# Fitting an antibody to an acidic face of dihydroneopterin aldolase

A surface crowded with carboxylates is awkward to bind. Each aspartate or glutamate that a binder covers gives up some water and needs a charge or hydrogen bond in return. This site on dihydroneopterin aldolase from Halobacteriales posed that problem across both helices and strands, with a few hydrophobic and basic residues among the acids.

Target sequence: MEPTTRDAACFEAGIKFGALYHQFAGTPVSPESADSLERAIEESIENQPSCESVEVDILTDKLEDEIEHGYTELTGRYMEVEIVIDHEGTEVVTKMEMEDGYPLMKIESVRKE

Starting antibody Fv: VH: QVQLQESGPGLVKPSETLSLTCTVSGFSVFVYIYHWVRQAPGKGLEWLGVIDRDEDTLYNTPFTSRLTISVDTSKNQFSLKLSSVTAADTAVYYCARQVLRKGFHWGQGTLVTVSS VL: EIVLTQSPDFQSVTPKEKVTITCRASQSVGYLLHWYQQKPDQSPKLLIKHASRLLSGIPSRFSGSGSGTDFTLTINSLEAEDAATYYCQQVYTSAHTFGQGTKLEIK

This is the structural model for those sequences.
Amino acid sequence: MEPTTRDAACFEAGIKFGALYHQFAGTPVSPESADSLERAIEESIENQPSCESVEVDILTDKLEDEIEHGYTELTGRYMEVEIVIDHEGTEVVTKMEMEDGYPLMKIESVRKE
Amino acid sequence: QVQLQESGPGLVKPSETLSLTCTVSGFSVFVYIYHWVRQAPGKGLEWLGVIDRDEDTLYNTPFTSRLTISVDTSKNQFSLKLSSVTAADTAVYYCARQVLRKGFHWGQGTLVTVSS
Amino acid sequence: EIVLTQSPDFQSVTPKEKVTITCRASQSVGYLLHWYQQKPDQSPKLLIKHASRLLSGIPSRFSGSGSGTDFTLTINSLEAEDAATYYCQQVYTSAHTFGQGTKLEIK
Repeated sequence: MEPTTRDAACFEAGIKFGALYHQFAGTPVSPESADSLERAIEESIENQPSCESVEVDILTDKLEDEIEHGYTELTGRYMEVEIVIDHEGTEVVTKMEMEDGYPLMKIESVRKE
Repeated sequence: QVQLQESGPGLVKPSETLSLTCTVSGFSVFVYIYHWVRQAPGKGLEWLGVIDRDEDTLYNTPFTSRLTISVDTSKNQFSLKLSSVTAADTAVYYCARQVLRKGFHWGQGTLVTVSS
Repeated sequence: EIVLTQSPDFQSVTPKEKVTITCRASQSVGYLLHWYQQKPDQSPKLLIKHASRLLSGIPSRFSGSGSGTDFTLTINSLEAEDAATYYCQQVYTSAHTFGQGTKLEIK
């Protein structure tokens, strides 16, 4: 049984989220550095094949609650992410946001163009 | 990256339907969440409504009986129709893309005048 | 429906003064409130997101504070170019509604 284009597109979306989280979780972040870190994450992942867009929103109000010594470490708890993948004409929209105390990564939609 | 451009007639007669389109470039229109906002001359910003990826809509309460927001994926556009217009509907109309909860990416706006 | 009420509606101000604009939400929006600046014949420009986070390229004389229902935009040492209309926007619900606006003019 061969994987479909839809299966491959969703797999690509998962890879991009894994890459984003693995590369940037644990990065020192402060309210002052949040904008530049957002841009760095977005540009790094957007340059990868099949990645149409990456939007990152670092939640600075949550950072301020956790900051010691002027910074904290970036985790999924402090950001929302949206990644759009176009793989061979199939578009996948994925999102990460806090659900029930966990930064949950979900597929929001899958559509063939 | 994503560009939004409003288009439509600049003049609409009272009691007719105001019809505008927003052309999306850069990505497929159905990928994002879109809003319409208007601003009457000398007045504030008025949120009109939103359409999500599933084409589910939410309209500002005063407009629920007159407003329709829809998507045309074949033209990569979304649109606004406002029926039974009066001079009070004269405004600059903006289309906007929602970016998570970070704020809007705005179109340039287009003036629509309702006059005989 | 969340209603945002700004105060004042209008203020005539002298350059170099400190200016304070408030926005009150009819129910809590957490930190999910933005501030925009709009000059005549221009689209609104985002200044501050999430109540207090100043966007890149926005002068440091702008600041925001507050949470829940009460929010404040502050301009320390107003400049002539800051004459504009300012709007708060809540993004807590799907209806991303705006306050009625505050117009600042230079004396």

All structures and binding effects here were predicted by computation, and none was measured. Numbering runs sequentially along each chain, without an antibody numbering scheme. Each variant was built on the running best, initially the starting design, and compared with it.

## 1. Heavy-chain K102R/light-chain R53Q

The first variant, heavy-chain K102R/light-chain R53Q, was predicted to bind more loosely than the running best. Heavy-chain Lys102, in CDR-H3, had formed salt bridges with target Glu42 and Glu55 and a hydrogen bond to the Val56 backbone. Light-chain Arg53, in CDR-L2, had paired with target Asp35 and Glu38. The variant could not be placed reliably, leaving its contacts unknown and the blame undivided.

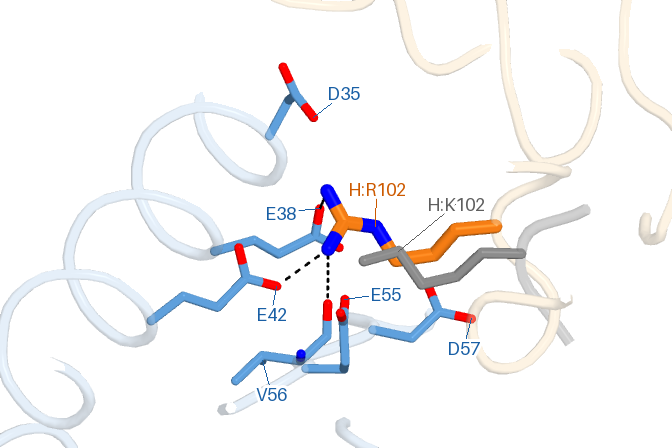
Heavy-chain K102R near target Glu42, Glu55 and Val56, with the old side chain gray, the new one orange and target residues blue. Dashes in these pictures mark polar contacts in a single prediction; the text follows the consensus of the predictions, so the two can differ.

## 2. Heavy-chain F30L/light-chain S56D

Per the model, heavy-chain F30L/light-chain S56D probably left affinity unchanged. In CDR-H1, leucine rested against target Arg111 as phenylalanine had. The light-chain aspartate gained a salt bridge with target Arg39, but sat near Asp35 and lost serine's backbone hydrogen bond to it. Attraction and repulsion may have cancelled, and the variant was not kept.

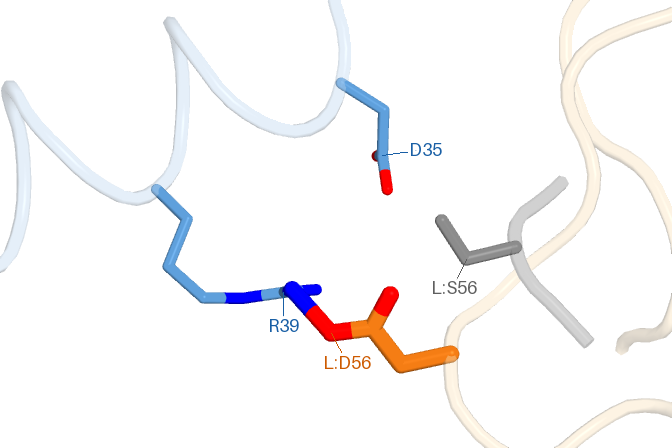
Light-chain S56D beside target Asp35 and Arg39.

## 3. Heavy-chain S28G/R101L

Heavy-chain S28G/R101L brought a large predicted loss of affinity. Heavy-chain Ser28 had hydrogen-bonded to target Glu91, while heavy-chain Arg101 had only grazed target Asp57 and Glu80. No dependable structure emerged. Losing the hydroxyl could have mattered, as could losing a positive charge, which can attract an acidic surface without close contact.

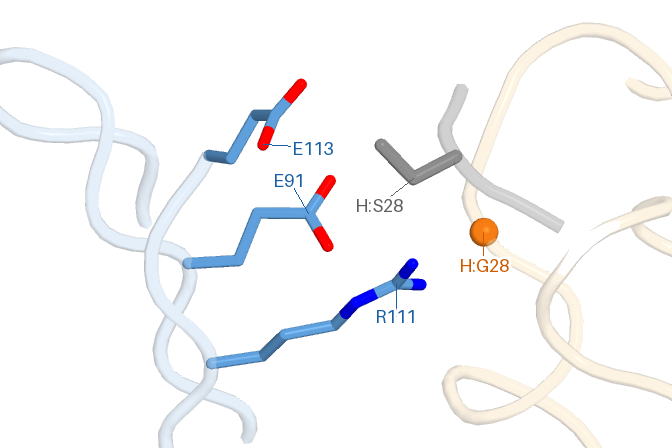
Heavy-chain S28G with target Glu91, Arg111 and Glu113.

## 4. Heavy-chain F27R/K102H

With heavy-chain F27R/K102H, modelled binding was far looser than for the running best, and the binding geometry was uncertain. Heavy-chain Phe27 had lain against target Glu52 and Ser53. Histidine is shorter than lysine and mostly neutral, so it plausibly failed to sustain the salt bridges of heavy-chain Lys102, although its effect was not isolated.

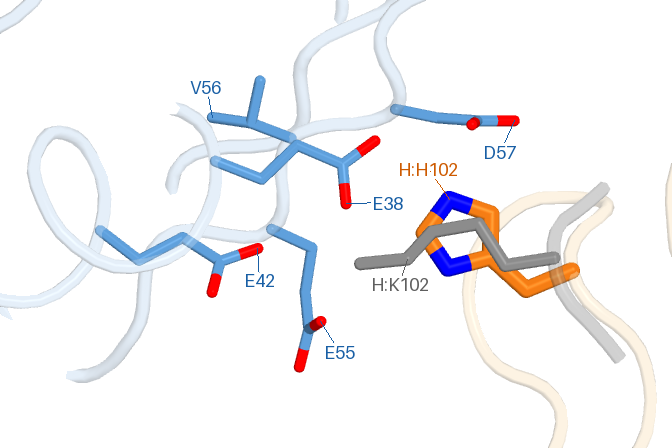
Heavy-chain K102H among target Glu38, Glu42 and Glu55.

## 5. Heavy-chain F27K/light-chain R53N

The model suggested that heavy-chain F27K/light-chain R53N did little to affinity, so the starting design stayed. The new lysine hydrogen-bonded to the backbone of target Glu52. The asparagine gave up both of arginine's salt bridges and touched only target Thr60, while heavy-chain Lys102 picked up target Glu38. That handover may have softened the loss.

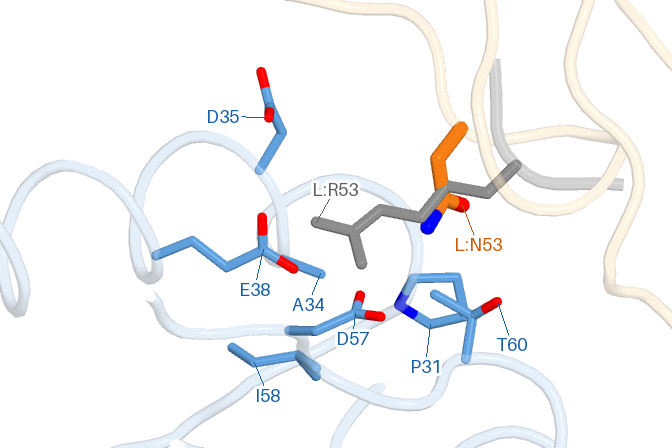
Light-chain R53N near target Asp35, Glu38 and Thr60.

## 6. Heavy-chain R53Y/L100M

Heavy-chain R53Y/L100M led to a drop in predicted affinity. Heavy-chain Arg53, in CDR-H2, had made a salt bridge with target Glu82 and a backbone hydrogen bond to Arg111. Tyrosine instead hydrogen-bonded to target Lys95 and touched Glu108. Methionine covered much the same strand surface as leucine, though heavy-chain Val99 lost contact with target Glu55. The missing salt bridge was one plausible cause.

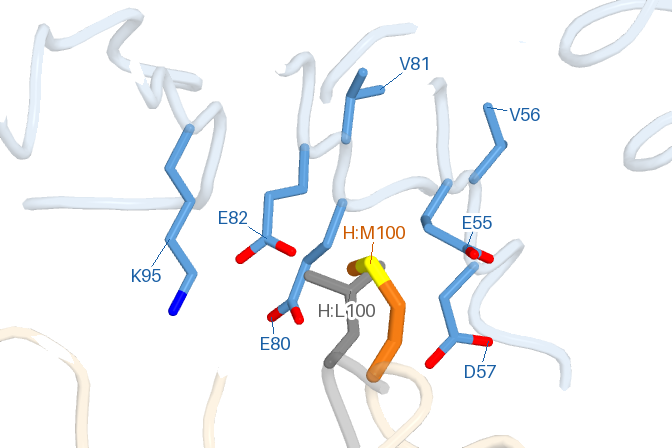
Heavy-chain L100M over target Glu55, Asp57, Glu80 and Glu82.

## 7. Light-chain Y31R

Light-chain Y31R gave a binder expected to be about as tight as the running best, and it was not retained. In CDR-L1, arginine preserved tyrosine's contact with target Asp61 and added a salt bridge to Glu64. The new ion pair may only have repaid the cost of displacing water and ordering a flexible side chain.

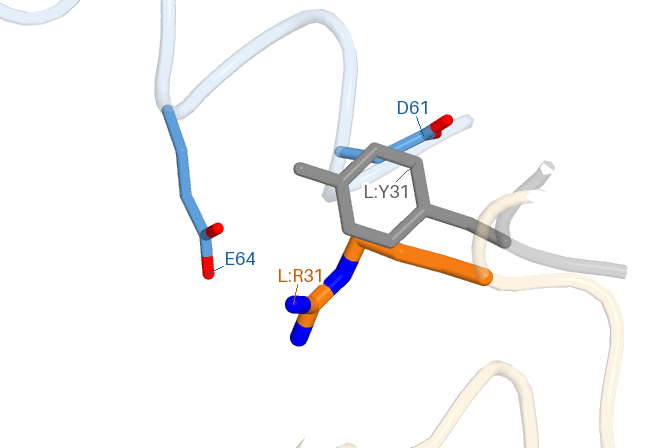
Light-chain Y31R beside target Asp61 and Glu64.

## 8. Heavy-chain F30W/light-chain R53Q

According to the model, heavy-chain F30W/light-chain R53Q raised affinity, making this the running best. Where phenylalanine had touched only target Arg111, tryptophan also reached Val93 and Glu91, hydrogen-bonding to the latter. Glutamine kept only arginine's contact with target Thr60, and heavy-chain Lys102 switched a salt bridge from target Glu55 to Glu38. The broader ring offered a likely explanation, but neither replacement was tested alone.

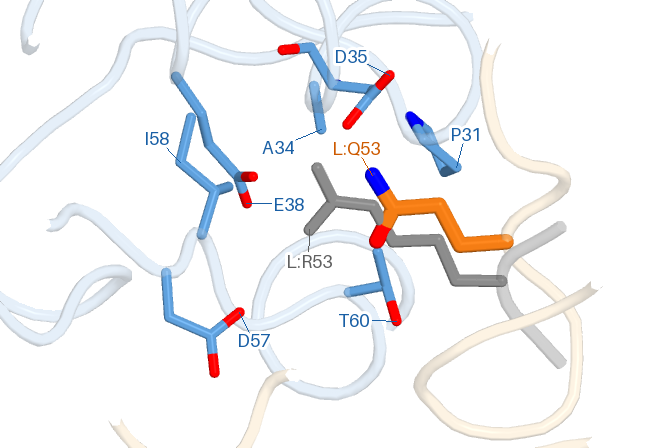
Light-chain R53Q with target Asp35, Glu38, Ile58 and Thr60.

## 9. Heavy-chain V31A/light-chain Y31K

Heavy-chain V31A/light-chain Y31K produced a predicted affinity gain and was carried forward. Alanine only brushed target Val84 and Val93, where valine had packed, and lysine made lighter contact with target Asp61 than tyrosine had. Heavy-chain Trp30 also lost its hydrogen bond. However, heavy-chain Ser28 and Tyr32 gained hydrogen bonds to target Glu52, and that tyrosine settled against target Val84. The smaller alanine may have let its loop seat differently, while lysine added a complementary charge.

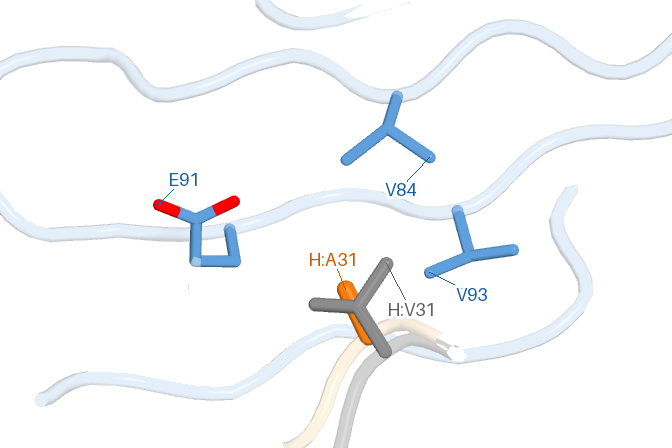
Heavy-chain V31A facing target Val84, Glu91 and Val93.

## 10. Light-chain S52N

Light-chain S52N was computed to bind about as tightly as the running best, which stayed in place. Serine had made no lasting target contact. Asparagine reached target Glu64 with a hydrogen bond, and light-chain Leu55 met target Asp35. A bond at the rim may have been worth little more than the bonds to water it replaced.

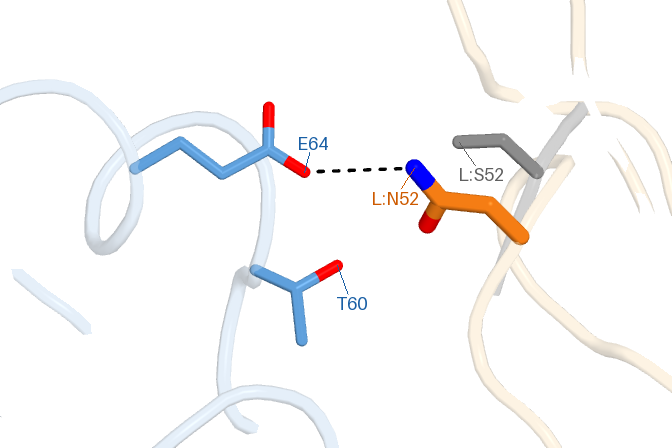
Light-chain S52N near target Thr60 and Glu64.

## 11. Heavy-chain R97H/light-chain K49N

In the model, heavy-chain R97H/light-chain K49N sharply lowered affinity. Heavy-chain Arg97 had paired with target Glu55, and light-chain Lys49, a framework residue, with target Glu38 and Asp57. No trustworthy complex was obtained, but two shorter, largely neutral side chains probably left these acids less well compensated.

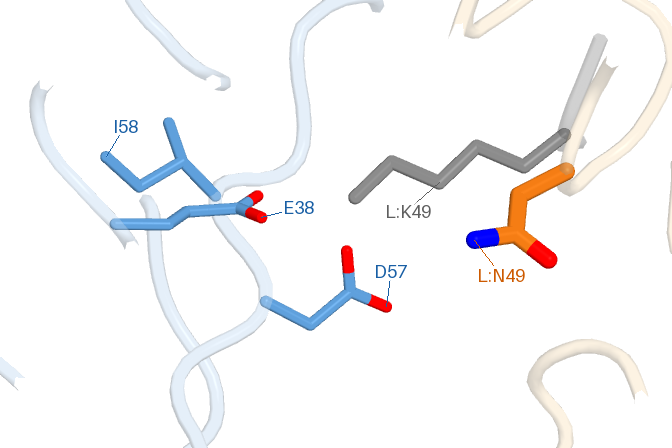
Light-chain K49N, with the variant laid onto the earlier design's pose, near target Glu38, Asp57 and Ile58.

## 12. Heavy-chain V99Q/K102R

For heavy-chain V99Q/K102R, the prediction was a loss of affinity. Glutamine touched target Glu55 as valine had. Arginine kept lysine's bonds to target Glu38, Glu42 and the Val56 backbone, but came close to the positive Arg39, suggesting repulsion. Both variants containing heavy-chain K102R fared worse, though each carried a second replacement.

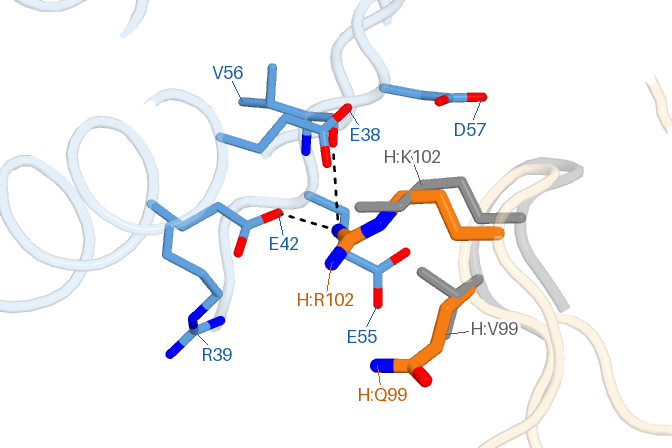
Heavy-chain V99Q/K102R with target Glu38, Arg39, Glu42 and Glu55.

## 13. Heavy-chain Y32F/R53E

Heavy-chain Y32F/R53E yielded a looser predicted binder than the running best. Phenylalanine still packed against target Val84, but tyrosine's hydrogen bonds to target Glu52 and Ser53 were gone. Glutamate exchanged arginine's salt bridge with target Glu82 for one with Lys95, close to the negative Glu108. Heavy-chain Trp30 also lost contact with target Glu91 and Val93. New contacts, including one between heavy-chain Arg97 and target Glu82, apparently did not compensate.

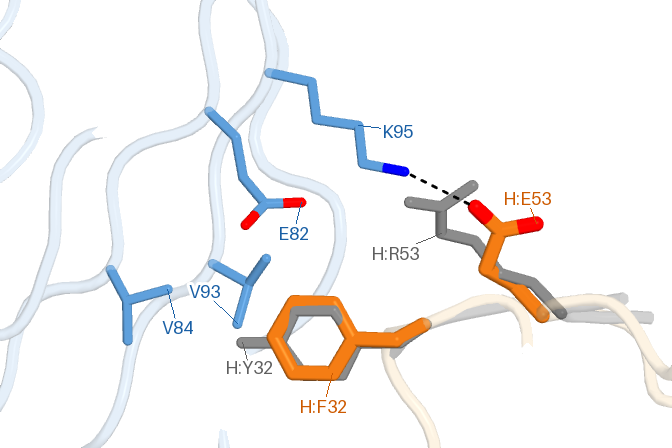
Heavy-chain Y32F/R53E, with the old binder laid onto the new pose, near target Glu82, Val84, Val93 and Lys95.

## 14. Heavy-chain W30G/L100W

The model indicated that heavy-chain W30G/L100W greatly reduced affinity, and it found no convincing arrangement for the complex. Glycine removed the ring that had spanned target Glu91, Val93 and Arg111. Tryptophan added bulk where leucine had fitted against target Glu55, Val56 and Asp57. Lost packing, crowding or both could have been responsible.

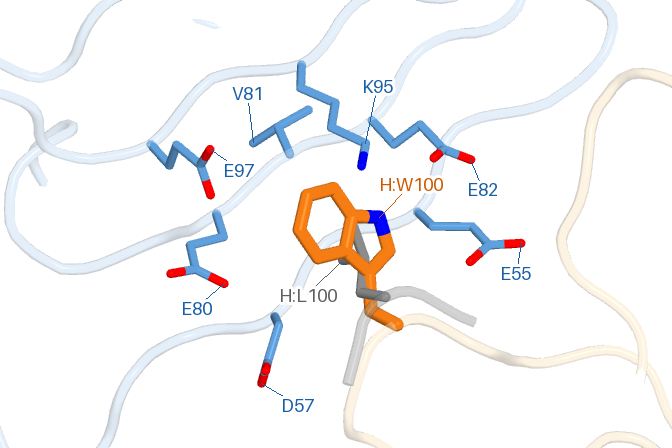
Heavy-chain L100W over target Glu55, Asp57, Glu80 and Glu82.

## 15. Heavy-chain F27G

Heavy-chain F27G gave a gain in predicted affinity and became the running best. Phenylalanine had rested on target Glu52 and Ser53, whereas glycine scarcely reached Glu52. Elsewhere, light-chain Gln53 gained a hydrogen bond to the backbone of target Thr60. These contacts did not clearly explain the gain, though glycine may have let CDR-H1 relax.

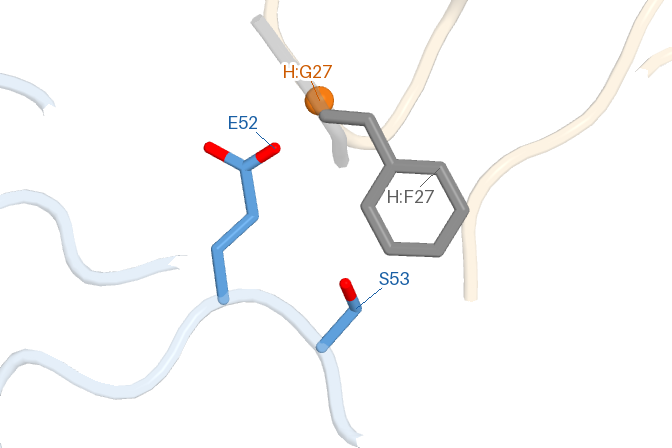
Heavy-chain F27G beside target Glu52 and Ser53.

## What this target wants from a binder

The overall best design combined heavy-chain F27G/F30W/V31A with light-chain Y31K/R53Q. It was predicted to bind far better than the start, with moderate confidence in the modelled interface.

Final sequence: VH: QVQLQESGPGLVKPSETLSLTCTVSGGSVWAYIYHWVRQAPGKGLEWLGVIDRDEDTLYNTPFTSRLTISVDTSKNQFSLKLSSVTAADTAVYYCARQVLRKGFHWGQGTLVTVSS VL: EIVLTQSPDFQSVTPKEKVTITCRASQSVGKLLHWYQQKPDQSPKLLIKHASQLLSGIPSRFSGSGSGTDFTLTINSLEAEDAATYYCQQVYTSAHTFGQGTKLEIK

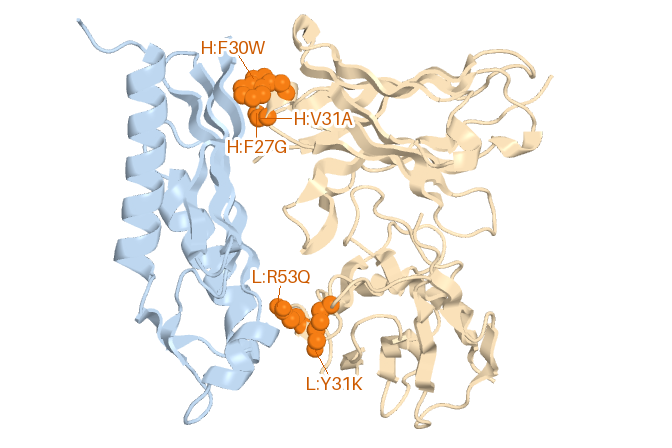
The final complex, with the target pale blue, the binder pale orange and side chains that differ from the start as orange spheres.

The predictions favored positive charges placed against particular acids. Heavy-chain Lys102 met target Glu38 and Glu42, light-chain Lys49 met target Glu38 and Asp57, and heavy-chain Arg97 and Arg53 met target Glu55 and Glu82, respectively. Charge was not rewarded everywhere: an extra salt bridge to target Glu64 made no clear difference, and neutral glutamine served at light-chain position 53, hydrogen-bonding to target Ile58 and Thr60.

Along the target's strands, the favored heavy chain had a broad aromatic ring at 30, hydroxyl groups at 28 and 32, small residues at 27 and 31, and a medium-sized leucine at 100.

Most replacements came in pairs, so individual preferences remain inferences. Within that limit, the predictions argued against neutralizing or reversing the four salt-bridging residues, exchanging heavy-chain Lys102 for arginine near target Arg39, removing heavy-chain Ser28 and Arg101 together, or stripping the ring from heavy-chain position 30 while enlarging position 100.